Substitutions in a minibinder against a winged helix-turn-helix domain-containing protein from Bacillota

Target, the Bacillota winged helix-turn-helix protein: LMGALGSNTTAQEKTLLAFKGLTIDLNTYTVHTNKEEISLTGKELELLKFFTSNPGQVFTKTQLFRNVWDDNYIEDDNTVMVHIRKLRKKIEINPSNPKFIQTVWGIGYKFVGEKLED

Starting minibinder: MSPVEREILRLKARLSRLLWRVEEAFQAGRIPYDEADSLVEGGADAQRINTVESYSAAIDVTERALNAQ

Backbone model:
Amino acid sequence: LMGALGSNTTAQEKTLLAFKGLTIDLNTYTVHTNKEEISLTGKELELLKFFTSNPGQVFTKTQLFRNVWDDNYIEDDNTVMVHIRKLRKKIEINPSNPKFIQTVWGIGYKFVGEKLED
Amino acid sequence: MSPVEREILRLKARLSRLLWRVEEAFQAGRIPYDEADSLVEGGADAQRINTVESYSAAIDVTERALNAQ
């Protein structure tokens, strides 16, 4: 639980990834969509963190697995797809027409978001 | 690796390719969200059971859904 001491350190600002309609606090492991705080599982958060740290970059399912699931996991394309679906259900305004986590036909997935901070 | 284990790996890979086609069809608007969701969950269920029969059943359902679109 992070103390509410106001804006007092630059380190807290550097741990915040802010996009239009989506904010990720990497220090408290919390995510906000517009006006609502959302609870993500550990792997859902790691997947979102990876995407939002690499906006616009396309990743294959294999690349996502290798970067988010460590060496102790058996690679499985279905695991990535399940977590993409779960993440979309929690962060997309309309999961039927996802705007943040988009499918790139024949290749994989990418994160699209208007970053709010320089 | 046993022949059964080899067959499971082949079916798992086939199901993975079919589920990717479901994702593409969903993105193109050809399969509704709830149907794509059900198919992907069916694949996860098949993997949890991890038998020739579980993968074969999931493949069958998924192929039918893709062919209906």
């Amino acid at each position: 639980l992070m103390g509410a001491l106001g804006s007092n350190t630059t380190a807290q600002e550097k741990t915040l990834l802010a996009f239009k309609g989506l904010t990720i606090d990497l220090n408290t492991y919390t995510v906000h969509t517009n006006k609502e705080e959302i609870s993500l599982t550990g792997k859902e958060l790691e997947l979102l963190k990876f995407f939002t740290s690499n906006p616009g970059q396309v990743f294959t399912k294999t690349q996502l697995f290798r970067n988010v699931w460590d060496d102790n996991y058996i690679e499985d394309d279905n695991t990535v797809m399940v977590h993409i679906r779960k993440l979309r259900k929690k962060i997309e305004i309309n999961p039927s027409n996802p705007k943040f986590i988009q499918t790139v036909w024949g290749i994989g997935y990418k994160f699209v978001g208007e970053k709010l901070e320089d | 690796m046993s022949p059964v284990e080899r067959e499971i790996l082949r079916l798992k890979a086939r199901l993975s390719r079919l589920l990717w086609r479901v994702e593409e069809a969903f993105q193109a608007g050809r399969i509704p969200y709830d149907e794509a969701d059900s198919l992907v969950e069916g694949g996860a269920d098949a993997q949890r059971i991890n038998t020739v029969e579980s993968y074969s059943a999931a493949i069958d359902v998924t192929e039918r859904a893709l062919n209906a679109q």

All structures and effects on binding described here are computed, and none is measured.

Round 1. The starting design, which is the first parent, receives E24H/Q27R. In binder helix 1, Glu24 rests against target Trp105 and hydrogen-bonds to the Gly106 backbone, while Gln27 lies against target Thr103. With this variant, binding is expected to decrease sharply relative to the parent. No reliable binding position emerges, so the new contacts are unknown and neither substitution can be singled out. The parent is kept.

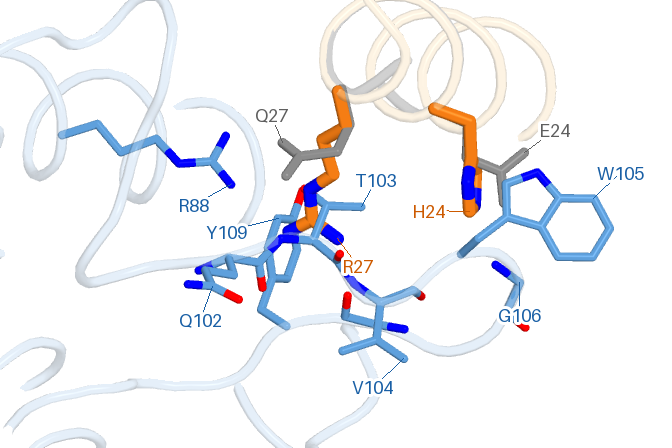
E24H/Q27R laid onto the parent's pose near target Thr103, Trp105 and Gly106, with old side chains gray, new ones orange and target residues blue. Each close-up shows one of several predicted models, with close polar atoms joined by dashes; the text goes by what most predictions agree on, which may be fewer bonds.

Round 2. E23S shortens a helix 1 glutamate that forms a salt bridge with target Arg88, hydrogen-bonds to Thr103 and contacts Tyr109. The substitution likely makes the binder much looser than the parent and is dropped. The variant cannot be placed with confidence. Serine presumably lacks both the charge and the reach to engage these partners.

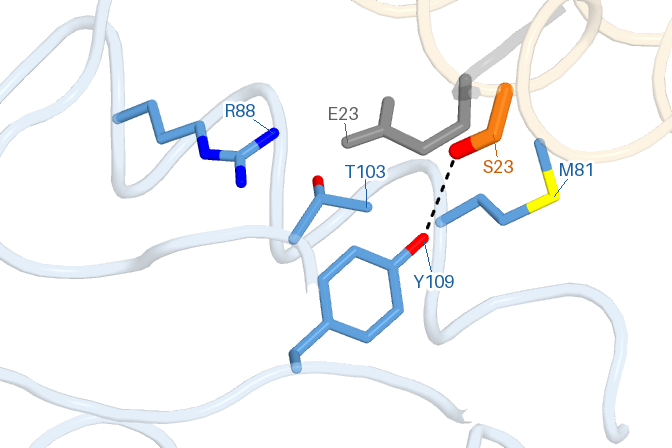
E23S with target Met81, Arg88, Thr103 and Tyr109.

Round 3. K12E reverses the charge of a helix 1 lysine that only grazes target Asp76. The variant is predicted to bind worse than the parent and is set aside. Its placement is uncertain, but a carboxylate may be repelled by the acidic target stretch from Glu75 to Asp77.

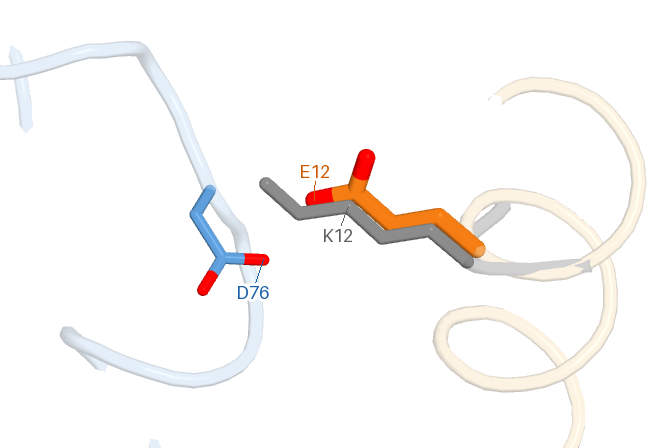
K12E with target Asp76.

Round 4. F26D replaces a helix 1 phenylalanine lying against target loop residues Ser96 and Pro98. The predicted effect on binding is a large improvement, and the variant becomes the parent. Asp26 forms a salt bridge with target Arg85 and a hydrogen bond to Ser96. Nearby, binder Glu23 gains contact with target Trp105, and Gln27 now touches Pro98 and hydrogen-bonds to Thr103, although Glu24 loses its bond to the Gly106 backbone. A small anion seems to suit this basic, polar site better than an aromatic ring.

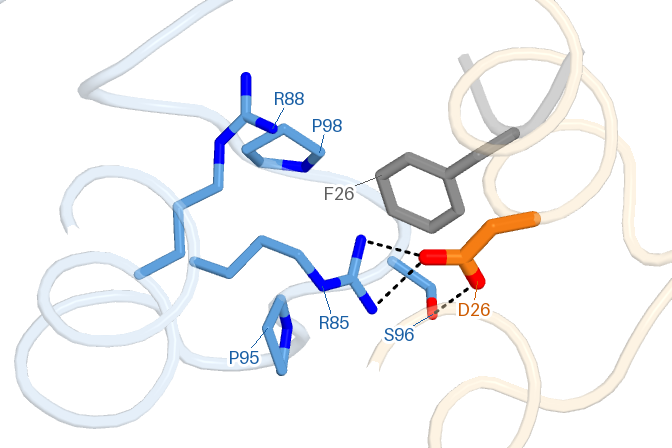
F26D with target Arg85, Ser96 and Pro98.

Round 5. E23D/E24M alters adjacent helix 1 residues. Glu23 pairs with target Arg88 and hydrogen-bonds to Thr103 and Tyr109, and both glutamates touch Trp105. Should the pair be adopted, the target is expected to be held more weakly, so the parent stays. Asp23 bridges to target Arg85 and Arg88 but loses the hydrogen bonds, while Met24 still meets Trp105. Charge without glutamate's reach may be insufficient at position 23, though the methionine could also contribute.

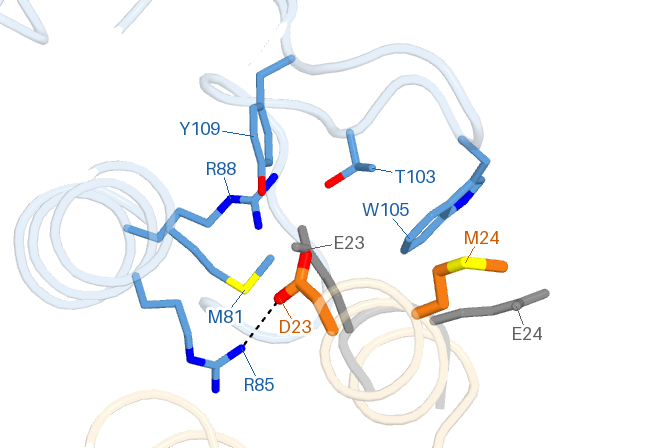
E23D/E24M with target Arg85, Arg88, Thr103, Trp105 and Tyr109.

Round 6. S16N/D26F changes helix 1 at Ser16, which hydrogen-bonds to target Lys61, and at Asp26, which engages target Arg85 and Ser96. The prediction is a large loss in affinity, and neither substitution is retained. Asn16 lies against target Asp77 without the Lys61 bond, and Phe26 returns to Ser96 and Pro98 without the salt bridge. Reversing round 4 plausibly explains much of the loss, leaving the effect of Asn16 unresolved.

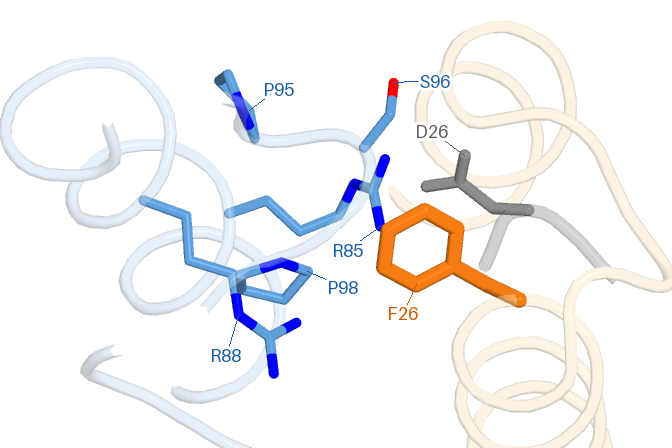
D26F with target Arg85, Ser96 and Pro98.

Round 7. K12R exchanges the helix 1 lysine, which in this parent hydrogen-bonds to the backbone of target Glu75. Binding is expected to stay about level with the parent, which is kept. Arg12 only brushes Glu75. Taken with round 3, this suggests that the charge beside the acidic loop matters more than that particular hydrogen bond.

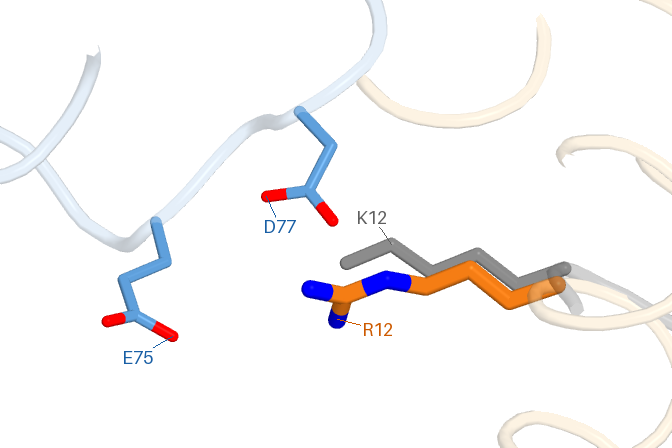
K12R with target Glu75 and Asp77.

Round 8. L19F/D37R replaces Leu19 in helix 1, which contacts target Met81, and Asp37 in helix 2, which forms salt bridges with target Arg85 and Lys89. The pair likely makes the binder far looser and is discarded. Phe19 still meets Met81, but binder Trp20 no longer does, and Arg37 makes only slight contact with Arg85. A cation facing basic residues is a plausible cause, though the bulkier ring may share responsibility.

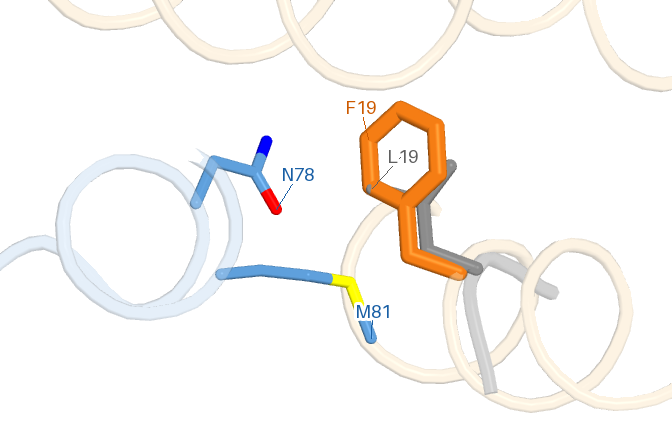
L19F with target Asn78 and Met81.

Round 9. G43Q adds a side chain to a helix 2 glycine whose backbone hydrogen-bonds to target Asn78. The variant probably binds worse, according to the prediction, and is not kept. Gln43 merely skims Asn78 and the backbone bond disappears, as do the contacts of binder Ala44 with Asn78 and Trp20 with Met81. Glycine may let the helix approach more closely.

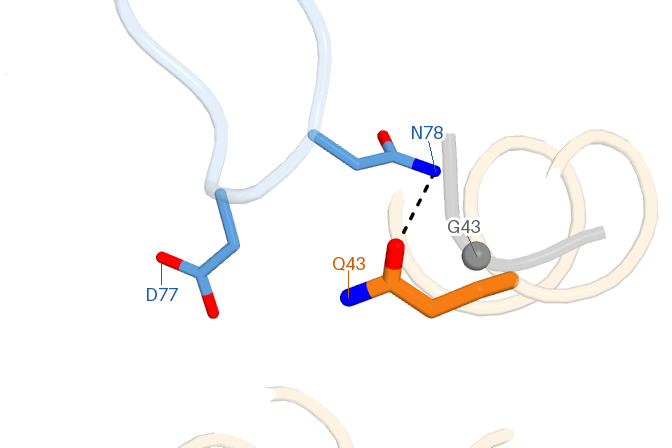
G43Q with target Asp77 and Asn78.

Round 10. D26N/Q47M neutralizes Asp26, the partner of target Arg85 and Ser96, and replaces Gln47 in helix 2, which lies against target Asp76. The computed effect on binding is a reduction, so the parent stands. Asn26 keeps the Ser96 hydrogen bond but cannot form the salt bridge. Met47 touches target Asp76 and Asn78, while the bond from binder Gly43 to Asn78 is lost. The result fits a preference for negative charge at position 26 without isolating it.

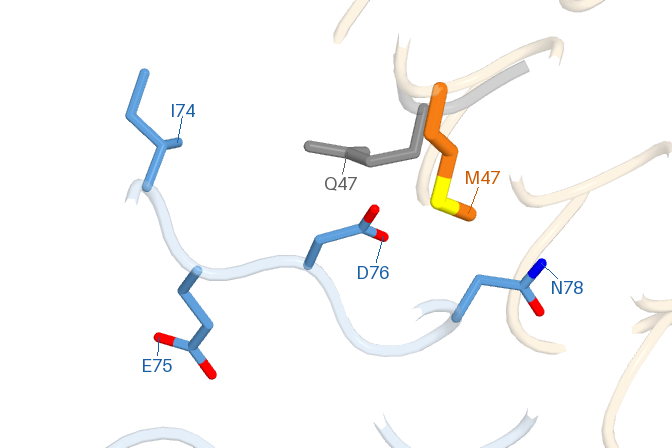
Q47M with target Asp76 and Asn78.

Round 11. A13P places proline in helix 1 at an alanine with no lasting target contact. Should it be adopted, the target is predicted to be held about equally tightly, and the parent is retained. Pro13 also stays clear of the target. Proline usually destabilizes a helix, but no such cost is apparent in this outcome.

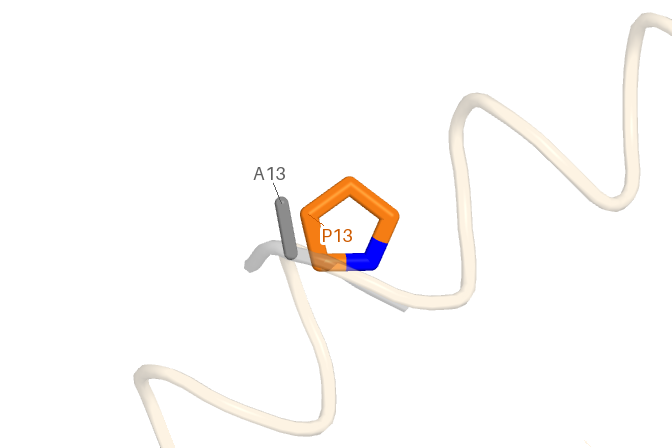
A13P, with no target residue close enough to be drawn.

Round 12. S16D/A36D introduces aspartates at Ser16, the helix 1 partner of target Lys61, and at Ala36 in helix 2, which lightly touches target Arg85. Affinity is predicted to fall steeply, and the pair is dropped. No dependable arrangement of the complex is found, leaving the cause unexplained. Evidently, adding acids near basic target residues does not guarantee a predicted gain.

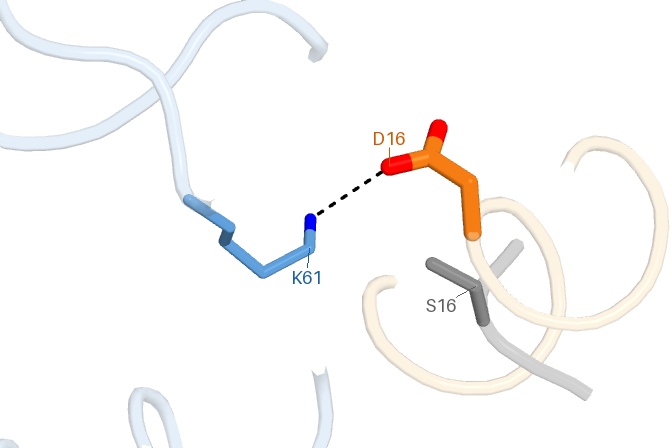
S16D with target Lys61.

Round 13. E24N/A44D changes Glu24 in helix 1, against target Trp105, and Ala44 in helix 2, against target Asn78. Binding is expected to decrease greatly relative to the parent, which remains in place. Asn24 preserves the Trp105 contact. Asp44 touches target Val82 and brings its charge close to Asp76, and binder Ser16 loses its bond to Lys61. Repulsion between the aspartates is a likely contributor, although Asn24 is not tested separately.

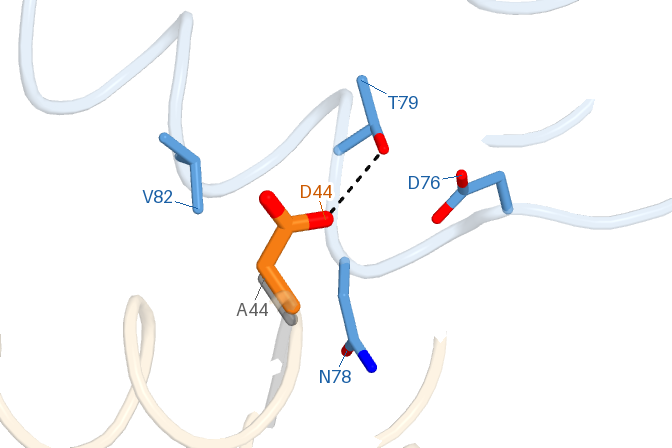
A44D with target Asp76, Asn78 and Val82.

Round 14. E53A trims a helix 3 glutamate that has no persistent target contact. The substitution likely makes the binder neither tighter nor looser and is not carried forward. Ala53 likewise makes no steady contact, consistent with a position outside the interface.

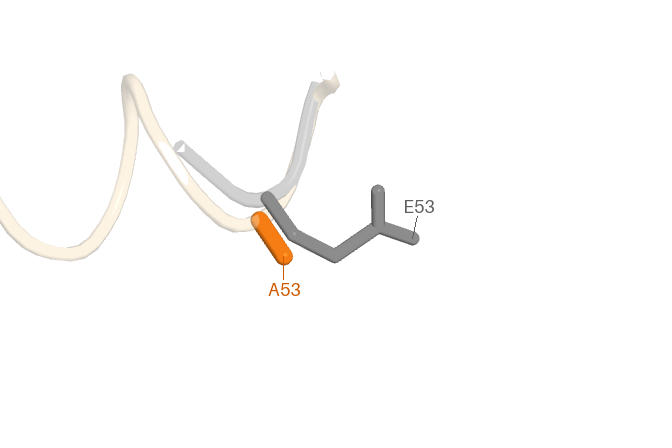
E53A, with no target residue close enough to be drawn.

Round 15. V40A shrinks a helix 2 valine seated against target Met81, Val82 and Arg85. The variant is predicted to bind worse, and the parent is kept. Ala40 scarcely reaches Val82 and Arg85, and both it and binder Trp20 lose contact with Met81. Alanine probably leaves this largely nonpolar patch underfilled.

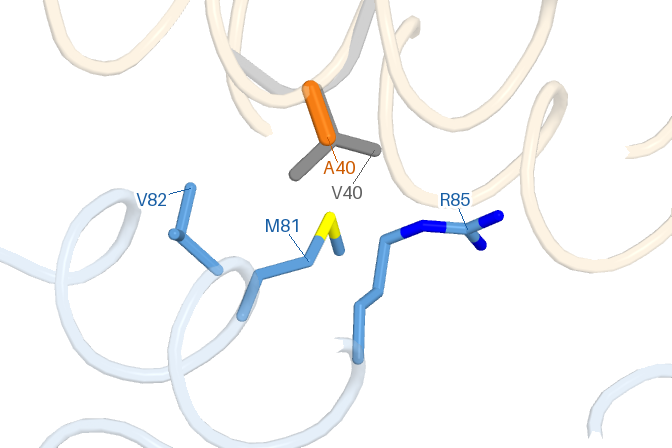
V40A with target Met81, Val82 and Arg85.

Round 16. V40L/Q47R enlarges the same valine and replaces Gln47, which rests against target Asp76. The modelled effect on binding is a large reduction, and neither substitution is kept. Arg47 gains a salt bridge with Asp76, but Leu40 touches only Met81 and Arg85, missing Val82. The hydrogen bonds from binder Ser16 to Lys61 and Gly43 to Asn78 also vanish. Either larger side chain could disturb the seating of helix 2, outweighing the new ion pair.

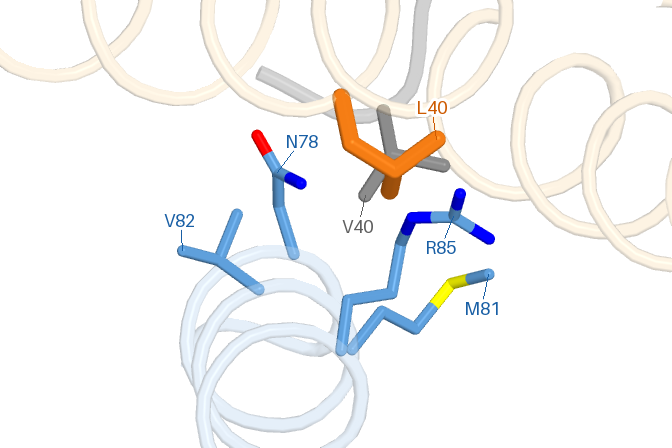
V40L with target Met81, Val82 and Arg85.

Round 17. R21A/Y33L replaces Arg21 in helix 1, which has no steady target contact, and Tyr33 in helix 2, which hydrogen-bonds with target Arg85 and lies against Arg85, Lys89 and Pro95. With the pair adopted, the target is expected to be held more tightly, and this variant becomes the parent. Ala21 stays out of contact, and Leu33 touches only Pro95. The contacts do not explain the gain, and neither substitution can be credited alone.

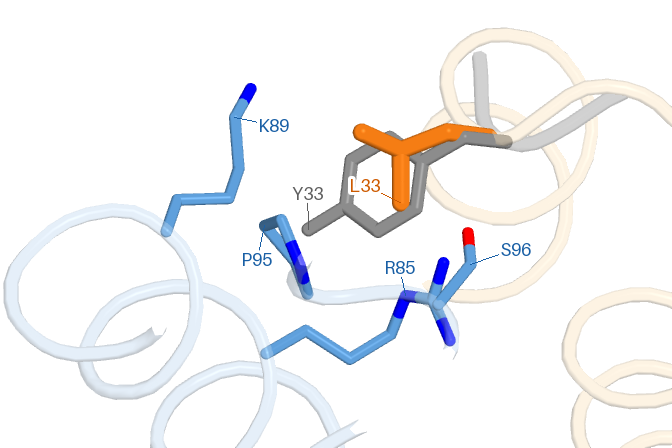
Y33L with target Arg85, Lys89 and Pro95.

Round 18. L33R replaces the helix 2 leucine resting on target Pro95. The prediction is no real difference in affinity, so Leu33 stays. Arg33 keeps the Pro95 contact and adds hydrogen bonds to target Asn94 and Ser96. These may gain little because water competes for polar groups on a loop.

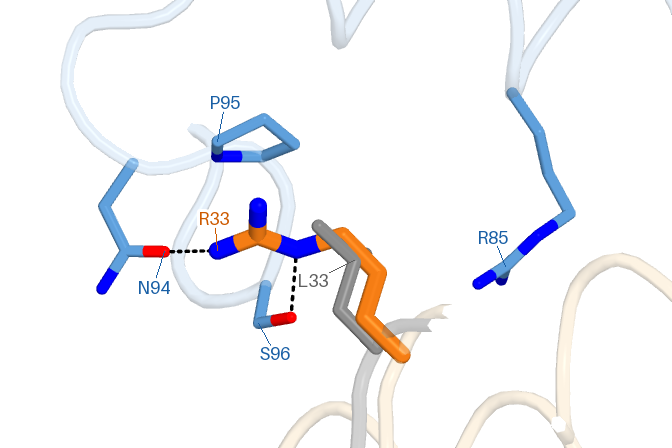
L33R with target Asn94, Pro95 and Ser96.

The best design overall is the round 17 variant, carrying R21A/F26D/Y33L. It has a confidently modelled interface and is predicted to bind far better than the starting design.

Final minibinder: MSPVEREILRLKARLSRLLWAVEEADQAGRIPLDEADSLVEGGADAQRINTVESYSAAIDVTERALNAQ

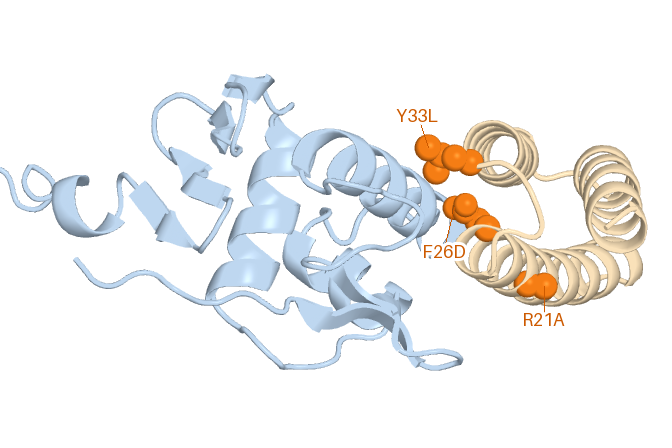
The whole final complex, with the target pale blue, the binder pale orange and side chains that differ from the start as orange spheres.

Against this target, the predictions favor well-placed acidic side chains facing Arg85, Arg88 and Lys89. On the binder, these are Asp26, which also bonds to target Ser96; Glu23, long enough to join Arg88 to Thr103 and Tyr109; and, on less direct evidence, Asp37. They also favor a close nonpolar fit, with binder Val40 on target Met81 and Val82. Binder Trp20, never varied, spans target Lys61, Met81, Thr103, Gly108 and Tyr109.

Near target Asn78, the favored binder residues are small, namely Gly43 and Ala44, and position 12 does equally well with lysine or arginine beside the acidic loop. Ser16, Glu24, Gln27 and Gln47 are worth keeping, although each is changed only in combination. Position 33 accepts leucine or arginine against target Pro95.

The predictions argue against shortening binder Glu23, removing the charge at position 26, shrinking Val40 or crowding Gly43. They also disfavor acids near target Glu75 to Asp77 and, more tentatively, a cation at binder position 37. An added salt bridge or hydrogen bond is not enough to predict tighter binding, particularly when established contacts are lost elsewhere.